# Side-chain replacements in a minibinder for peptide deformylase

The target is bacterial peptide deformylase.

Target sequence: MAEVVLPIAQDGEGILKLIAAKVSAKEFGSLWLRQLVQAMQMTMRYHHGVGIAAPQVYVSKRIIIVASRPNPRYPNAPEMSEIVMVNPEIITKSKESILGEEGCLSVVGTRGNVLRADKLVVEYYTVKGERRQQDFTGFPARIIQHEIDHLNGILFVSYL

Starting binder sequence: MTDRELAEKIVKFLREELGMTWQEIALILLFLGVANEFAYYKYGLPKEISEKIQNLLYAMLEVVDEGMKQ

A model of the two together, with the target as the first chain:
Amino acid sequence: MAEVVLPIAQDGEGILKLIAAKVSAKEFGSLWLRQLVQAMQMTMRYHHGVGIAAPQVYVSKRIIIVASRPNPRYPNAPEMSEIVMVNPEIITKSKESILGEEGCLSVVGTRGNVLRADKLVVEYYTVKGERRQQDFTGFPARIIQHEIDHLNGILFVSYL
Amino acid sequence: MTDRELAEKIVKFLREELGMTWQEIALILLFLGVANEFAYYKYGLPKEISEKIQNLLYAMLEVVDEGMKQ
């Protein structure tokens, strides 16, 4: 199958300000969801991103991808297996916060330091609808908080 | 005509008259779904029209998915 790269919504566009809708039970495992996730993965990789949220590709649904790995923008990023999270929810946050640099595919040319919780417990579903609960720390936790903010209509620049 | 009945006719036409594979149809439908959202949010496509288009696209993808499983 040819690689599919979707257009990325830019700061100022209304879709980035919406509260994204949950993926419904009947959508799990559907061809729509599987294809959308695959296209999100390709779009993220094409732009050398470490995460992406569905609203950034004009789909107002609660879907994110977390894919920390070393790259020119984050040379010290820890490597992790790529995770697709459907309907993610942060169950707990540590009280400890870490200041760190962020950028966003939807805010070209801007980077800045944002305080994020150091540790999270996250509940989410796979594309097939299987429930997962997992702990995250450090840069992966930062990515998750950043991407979940997109689902709630919040861009990182609002913290600067 | 229901969205499902219309979807079946359109997908049948794409398969039989245009000779498209299930995968080619699914790819076009993905792009049309995203383009529909893009048109709504960026260029002001009326919400009623956008929702009708999206419902039809979902129905067509259901038809395609069933066809791929056979």
């Amino acid at each position: 199958m040819a690689e599919v790269v979707l257009p990325i919504a830019q700061d100022g566009e209304g879709i980035l300000k919406l509260i994204a809708a949950k993926v419904s039970a009947k959508e799990f495992g559907s061809l729509w969801l599987r294809q959308l996730v695959q296209a999100m993965q390709m779009t993220m990789r094409y732009h050398h991103g470490v995460g992406i949220a569905a609203p950034q590709v004009y789909v107002s649904k609660r879907i994110i991808i977390v894919a920390s790995r070393p790259n020119p923008r984050y040379p010290n990023a820890p490597e992790m297996s790529e995770i697709v999270m459907v309907n993610p929810e942060i169950i707990t946050k540590s009280k400890e916060s870490i200041l760190g640099e962020e950028g966003c595919l939807s805010v070209v040319g801007t980077r800045g330091n944002v305080l994020r919780a150091d540790k999270l417990v996250v509940e989410y579903y796979t594309v097939k609808g299987e429930r997962r609960q997992q702990d995250f720390t450090g840069f992966p936790a930062r990515i998750i908080q950043h991407e979940i903010d997109h689902l709630n209509g919040i861009l990182f620049v609002s913290y600067l | 005509m229901t969205d499902r009945e219309l979807a079946e006719k359109i997908v049948k036409f794409l398969r039989e008259e245009l000779g498209m594979t299930w995968q080619e149809i699914a790819l076009i439908l993905l792009f049309l779904g995203v383009a529909n959202e893009f048109a709504y949010y960026k260029y002001g496509l009326p919400k009623e029209i956008s929702e009708k288009i999206q419902n039809l696209l979902y129905a067509m993808l259901e038809v395609v998915d069933e066809g791929m499983k056979q």

All structures and binding changes here are computational predictions rather than measurements.

## Variant 1: L30Q

Binder Leu30, on helix 2, rests against target Trp32, Gln35 and Leu36. What happens when it becomes polar glutamine?

Prediction: The replacement is tolerated, and the start remains the running best. Gln30 keeps only the Gln35 contact but adds a hydrogen bond to that residue's backbone, while binder Lys42 gains a salt bridge with target Glu13. These may offset the lost packing.

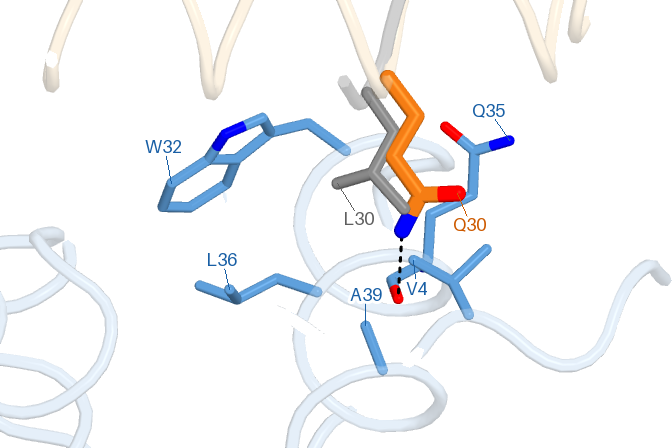
L30Q, with the old side chain gray, the new one orange, and target residues including Trp32, Gln35 and Leu36 blue. Only one of the repeated predictions is pictured each time, with dashes for its possible hydrogen bonds; only those that persist from model to model count as bonds in the text.

## Variant 2: L27M

On binder helix 2, Leu27 grazes target Val4 and Gln35. How does flexible methionine compare?

Prediction: It ranks about level and is not kept. Met27 brushes the same residues plus target Ala2, so one loose hydrophobic contact probably substitutes for another.

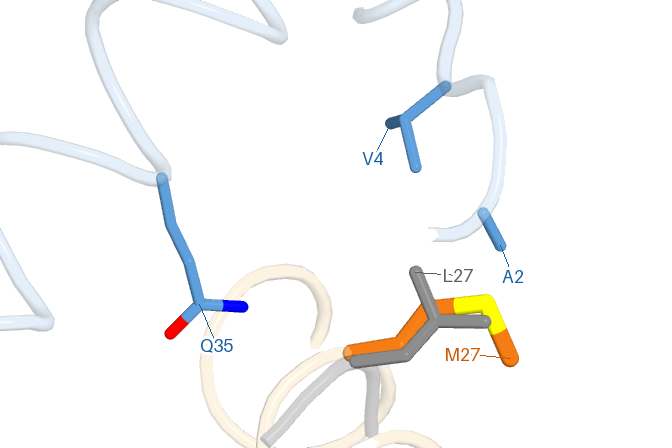
L27M beside target Ala2, Val4 and Gln35.

## Variant 3: Y41F

Binder Tyr41, on helix 2, leans on target Leu18. Does removing its hydroxyl matter?

Prediction: The ranking hardly moves, so tyrosine stays. In a shifted pose, Phe41 meets target Gly14, Ile15 and Leu18, while contacts elsewhere are both gained and lost. The hydroxyl appears dispensable.

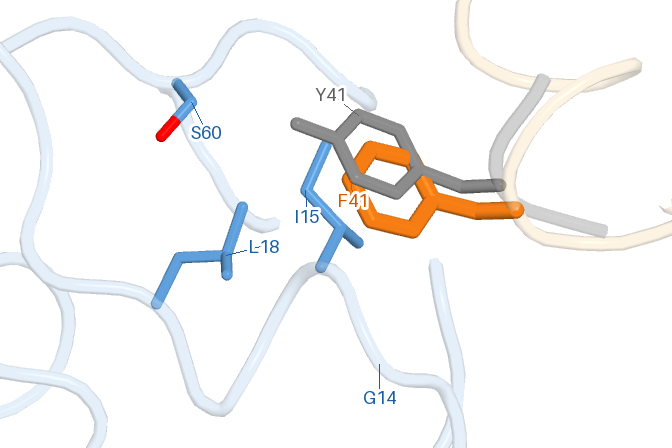
Y41F near target Gly14, Ile15 and Leu18.

## Variant 4: A26L

Binder Ala26, on helix 2, makes a backbone hydrogen bond to target Gln35. What does the larger leucine do here?

Prediction: This variant ranks lower and is dropped. No reliable pose emerges, but leucine may be too bulky so close to the target helix.

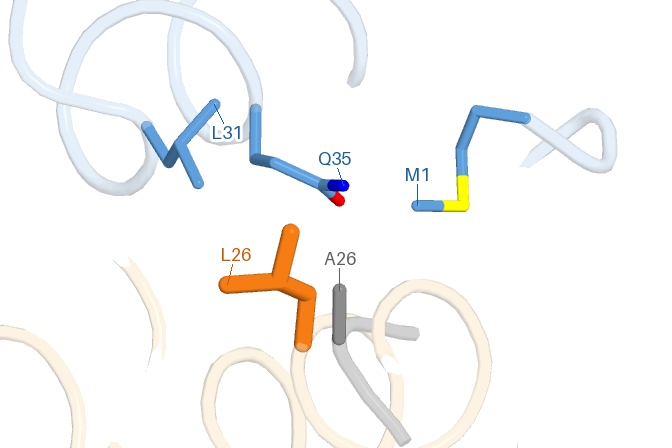
A26L with target Met1, Leu31 and Gln35.

## Variant 5: D65N

On binder helix 3, Asp65 touches target Leu31 and forms a salt bridge with target Arg34. What if neutral asparagine takes its place?

Prediction: Asparagine is tolerated, though not adopted. The bridge disappears, and Asn65 only skims target Ser30 and Leu31. The pose shifts, and rearranged contacts elsewhere may compensate.

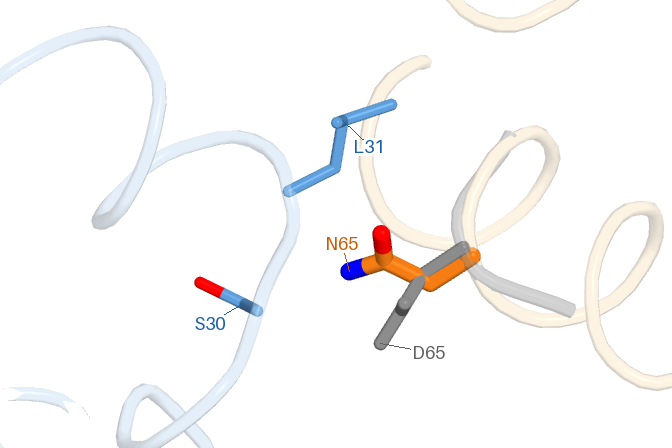
D65N near target Ser30 and Leu31, with the old binder overlaid on the new pose.

## Variant 6: E37V

Binder Glu37, on helix 2, scarcely reaches target Tyr58. How does valine fare?

Prediction: It ranks far higher, and E37V enters the running best. Val37 nestles against Tyr58, whose aromatic ring probably suits a compact hydrophobic neighbor better than a carboxylate. The pose also shifts: binder Gln23 and Ala26 settle against target Leu31, and the backbone hydrogen bond to target Gln35 passes from Ala26 to Gln23.

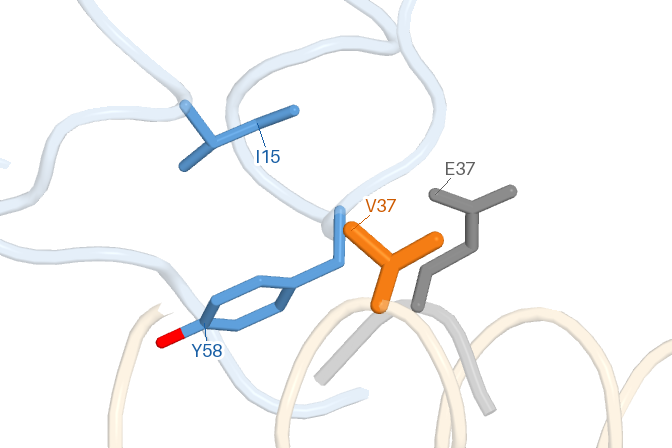
E37V beside target Ile15 and Tyr58.

## Variant 7: E62L

In the running best, Glu62 of binder helix 3 forms a salt bridge with target Lys26. What follows from placing leucine there?

Prediction: The replacement is damaging and is discarded. Leu62 finds no lasting partner, and binder Gln23 loses its contact with target Leu31. These losses may contribute together, though the cause is uncertain.

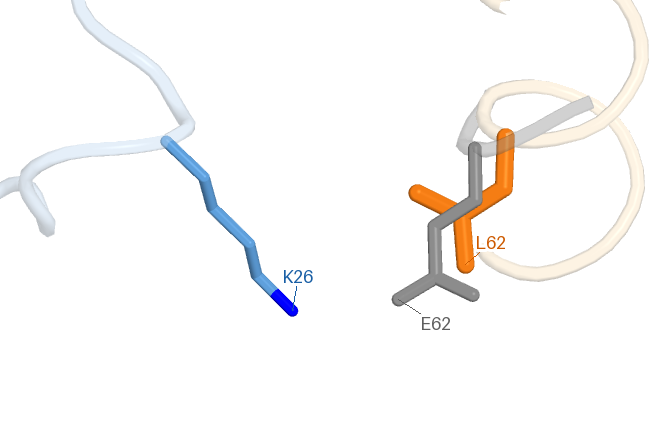
E62L with target Lys26.

## Variant 8: V34L

Binder Val34, on helix 2, sits against target Pro7. What difference does leucine, one carbon larger, make?

Prediction: Leucine ranks far lower, so valine stays. The binder cannot be placed with confidence, suggesting a snug site with little room for a longer side chain.

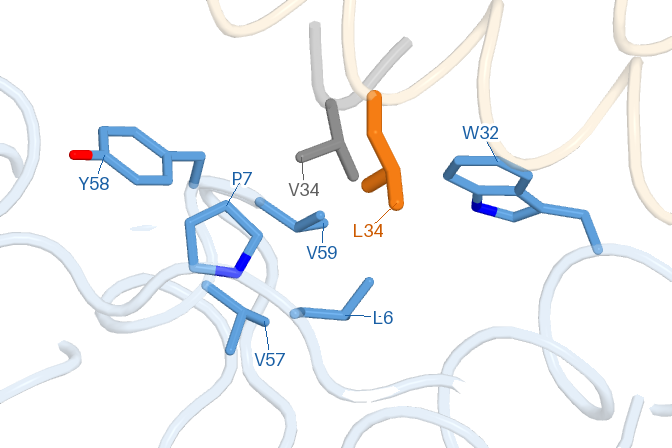
V34L among target Leu6, Pro7, Trp32, Val57, Tyr58 and Val59.

## Variant 9: E62F

Binder Glu62 still pairs with target Lys26. How does aromatic phenylalanine do in its place?

Prediction: It is tolerated, leaving the running best unchanged. Phe62 has no persistent target contact, but binder Leu27 gains one with target Val4. The salt bridge thus seems dispensable, and its loss alone cannot explain E62L.

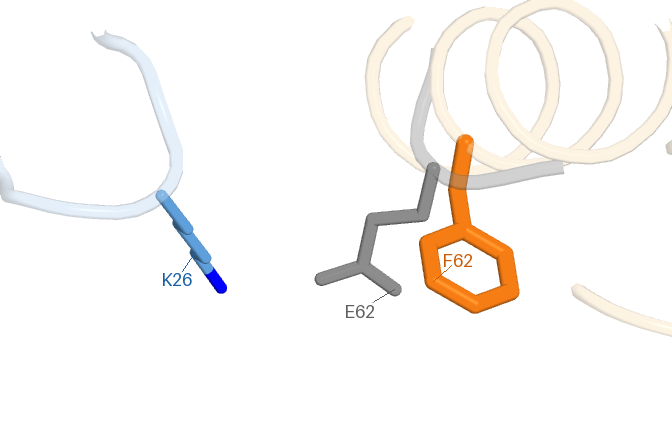
E62F with target Lys26.

## Variant 10: F31E

On binder helix 2, Phe31 lies against target Val4 and Leu6. What is the effect of glutamate?

Prediction: It is expected to destabilize the complex severely and is rejected. No dependable pose results. Exchanging a large ring for a charge probably removes packing and forces a carboxylate to shed water beside nonpolar residues.

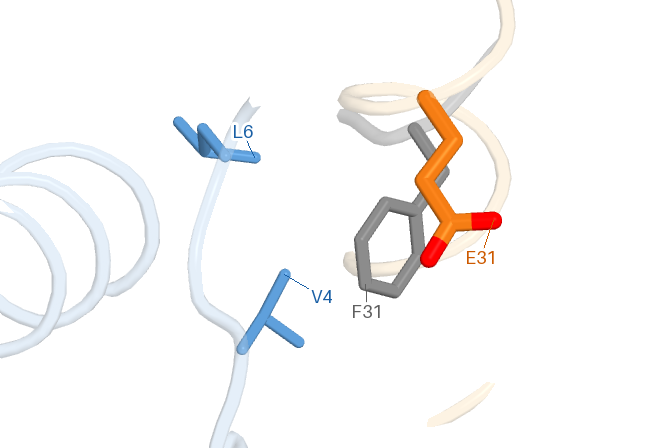
F31E beside target Val4 and Leu6.

## Variant 11: V64D

Binder Val64, on helix 3, has no consistent target contact in the running best. Does aspartate change anything?

Prediction: The variant ranks lower and is set aside. Asp64 has no steady partner either, so contacts do not explain the result. Aspartate's poor fit within helices might contribute.

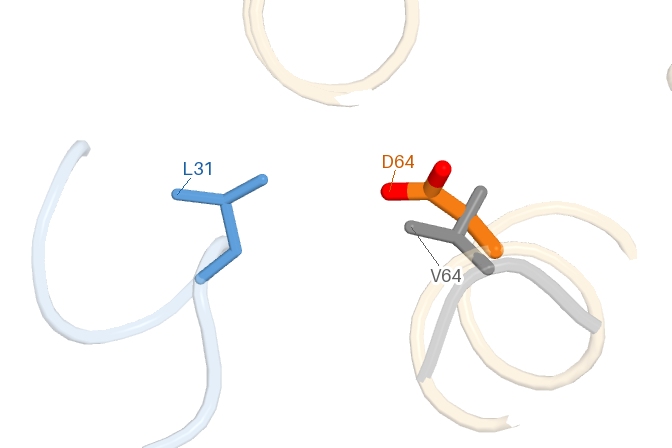
V64D with target Leu31.

## Variant 12: K42E

Binder Lys42, on helix 2, lightly touches target Glu13. What does reversing its charge do?

Prediction: The reversal is strongly damaging, and lysine is retained. There is no trustworthy pose to inspect, but repulsion between the two glutamates is a plausible cause.

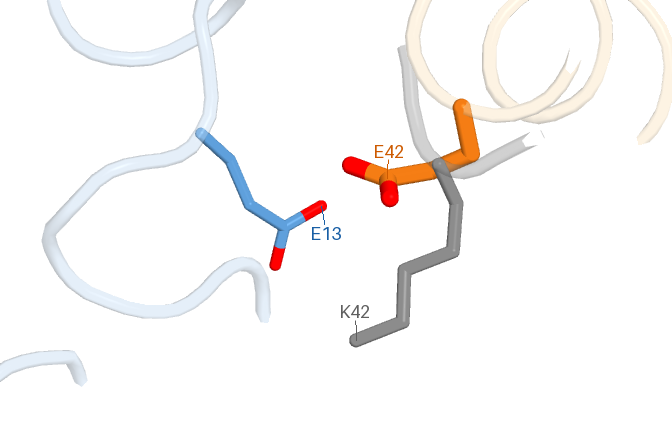
K42E near target Glu13.

## Variant 13: L27H

Binder Leu27 now rests on target Gln35 and makes a backbone hydrogen bond to it. How does histidine compare?

Prediction: Histidine ranks lower and is not kept. His27 preserves the hydrogen bond but packs against target Met1 and Val4 instead. Its polar ring may suit these nonpolar neighbors less well than leucine or methionine does.

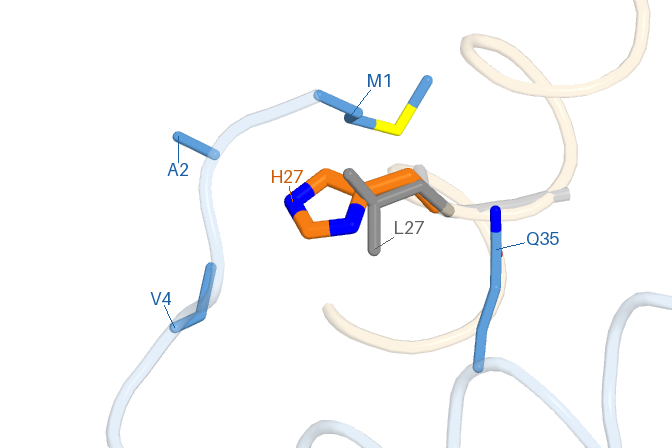
L27H with target Met1, Ala2, Val4 and Gln35.

## Variant 14: F38I

On binder helix 2, Phe38 contacts target Tyr58. What happens when branched isoleucine replaces the ring?

Prediction: Isoleucine is expected to stabilize the complex, and F38I joins E37V in the running best. Ile38 touches the same tyrosine, so no new partner explains the gain. The smaller side chain may simply fit better.

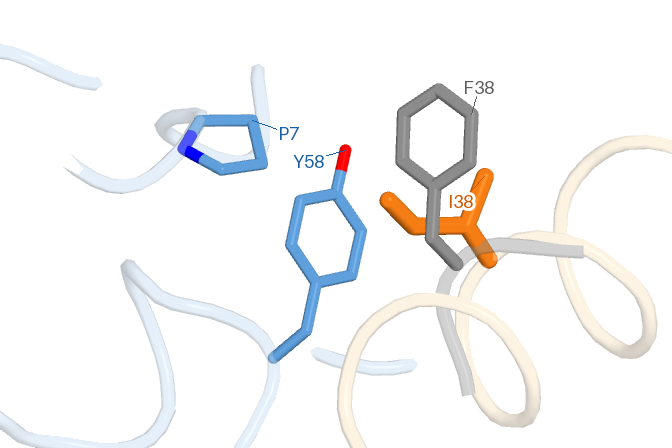
F38I beside target Pro7 and Tyr58.

## Variant 15: K42E

With Ile38 in place, binder Lys42 lies against target Glu13. How does glutamate fare in this setting?

Prediction: It ranks lower, so lysine stays. Glu42 sits close to the negative charge of Glu13, supporting repulsion as the explanation. Binder Leu30 also loses contact with target Gln35.

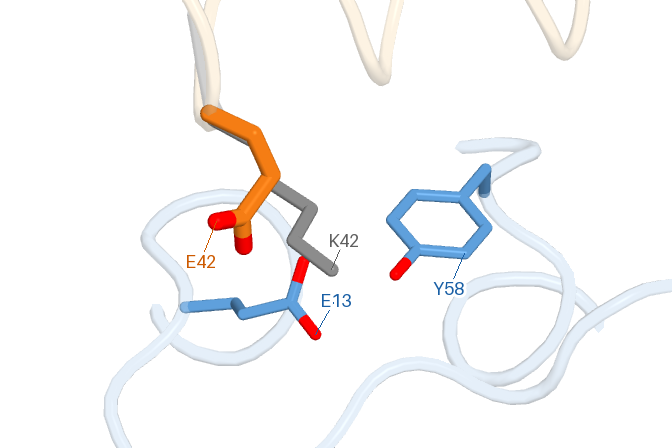
K42E with target Glu13 and Tyr58.

## Variant 16: A26T

Binder Ala26 now touches target Leu31. What does threonine, with an added methyl and hydroxyl, do here?

Prediction: The replacement is advantageous and is carried into the running best. Thr26 reaches target Leu31, Trp32 and Gln35, although binder Glu62 loses its salt bridge with target Lys26. Threonine probably fills space that alanine leaves open, without leucine's bulk.

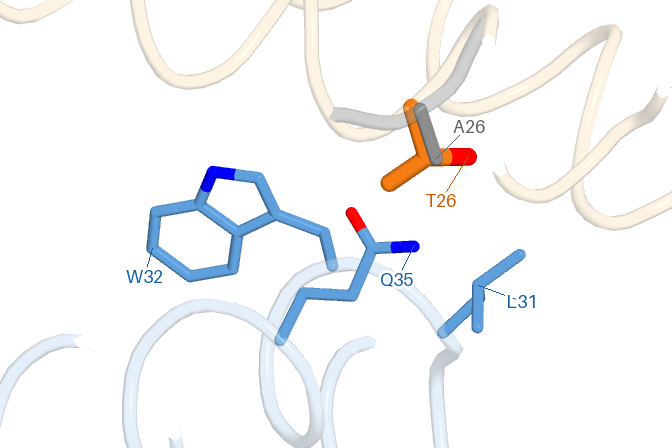
A26T beside target Leu31, Trp32 and Gln35.

## Variant 17: L27N

Binder Leu27 retains its backbone hydrogen bond to target Gln35. What if it becomes asparagine?

Prediction: This variant ranks lower and is dropped. Asn27 keeps the bond, and the binder even gains contacts with target Pro7 and Lys26, so contacts leave the decline unexplained. Lower hydrophobicity or a weaker helix preference may be responsible.

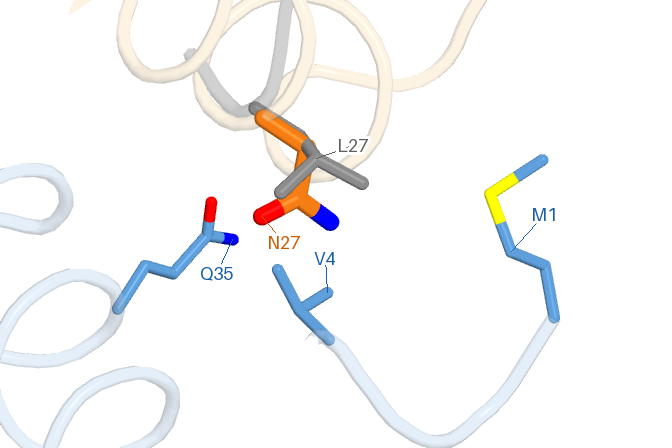
L27N with target Met1, Val4 and Gln35.

## The design with A26T, E37V and F38I

The best design overall carries these three replacements and ranks far higher than the start, with a confidently predicted interface.

Final binder sequence: MTDRELAEKIVKFLREELGMTWQEITLILLFLGVANVIAYYKYGLPKEISEKIQNLLYAMLEVVDEGMKQ

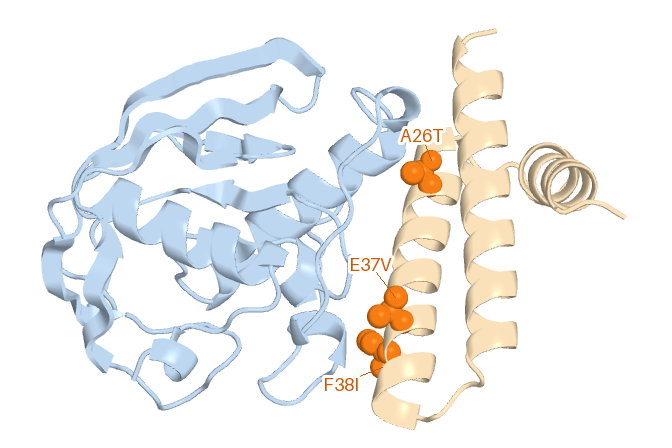
The final complex, with the target pale blue, the binder pale orange, and the A26T, E37V and F38I side chains as orange spheres.

## What this target wants from a binder

The predictions favor a largely hydrophobic face on binder helix 2. Compact, branched Val34, Val37 and Ile38 gather around target Tyr58, with valine at 37 giving the largest predicted gain. Binder Phe31 covers target Val4 and Leu6, and modestly sized Thr26 fits against target Leu31, Trp32 and Gln35. Binder Gln23 and Leu30, with Leu61 and Met68 from helix 3, add packing along that same target helix.

Binder position 27 does best with leucine or methionine, position 41 accepts either tyrosine or phenylalanine, and position 42 favors lysine opposite target Glu13. The salt bridges from binder positions 62 and 65 appear optional.

In the binder, the predictions argue against leucine at 26, 34 or 62, histidine or asparagine at 27, and negative charge at 31, 42 or 64.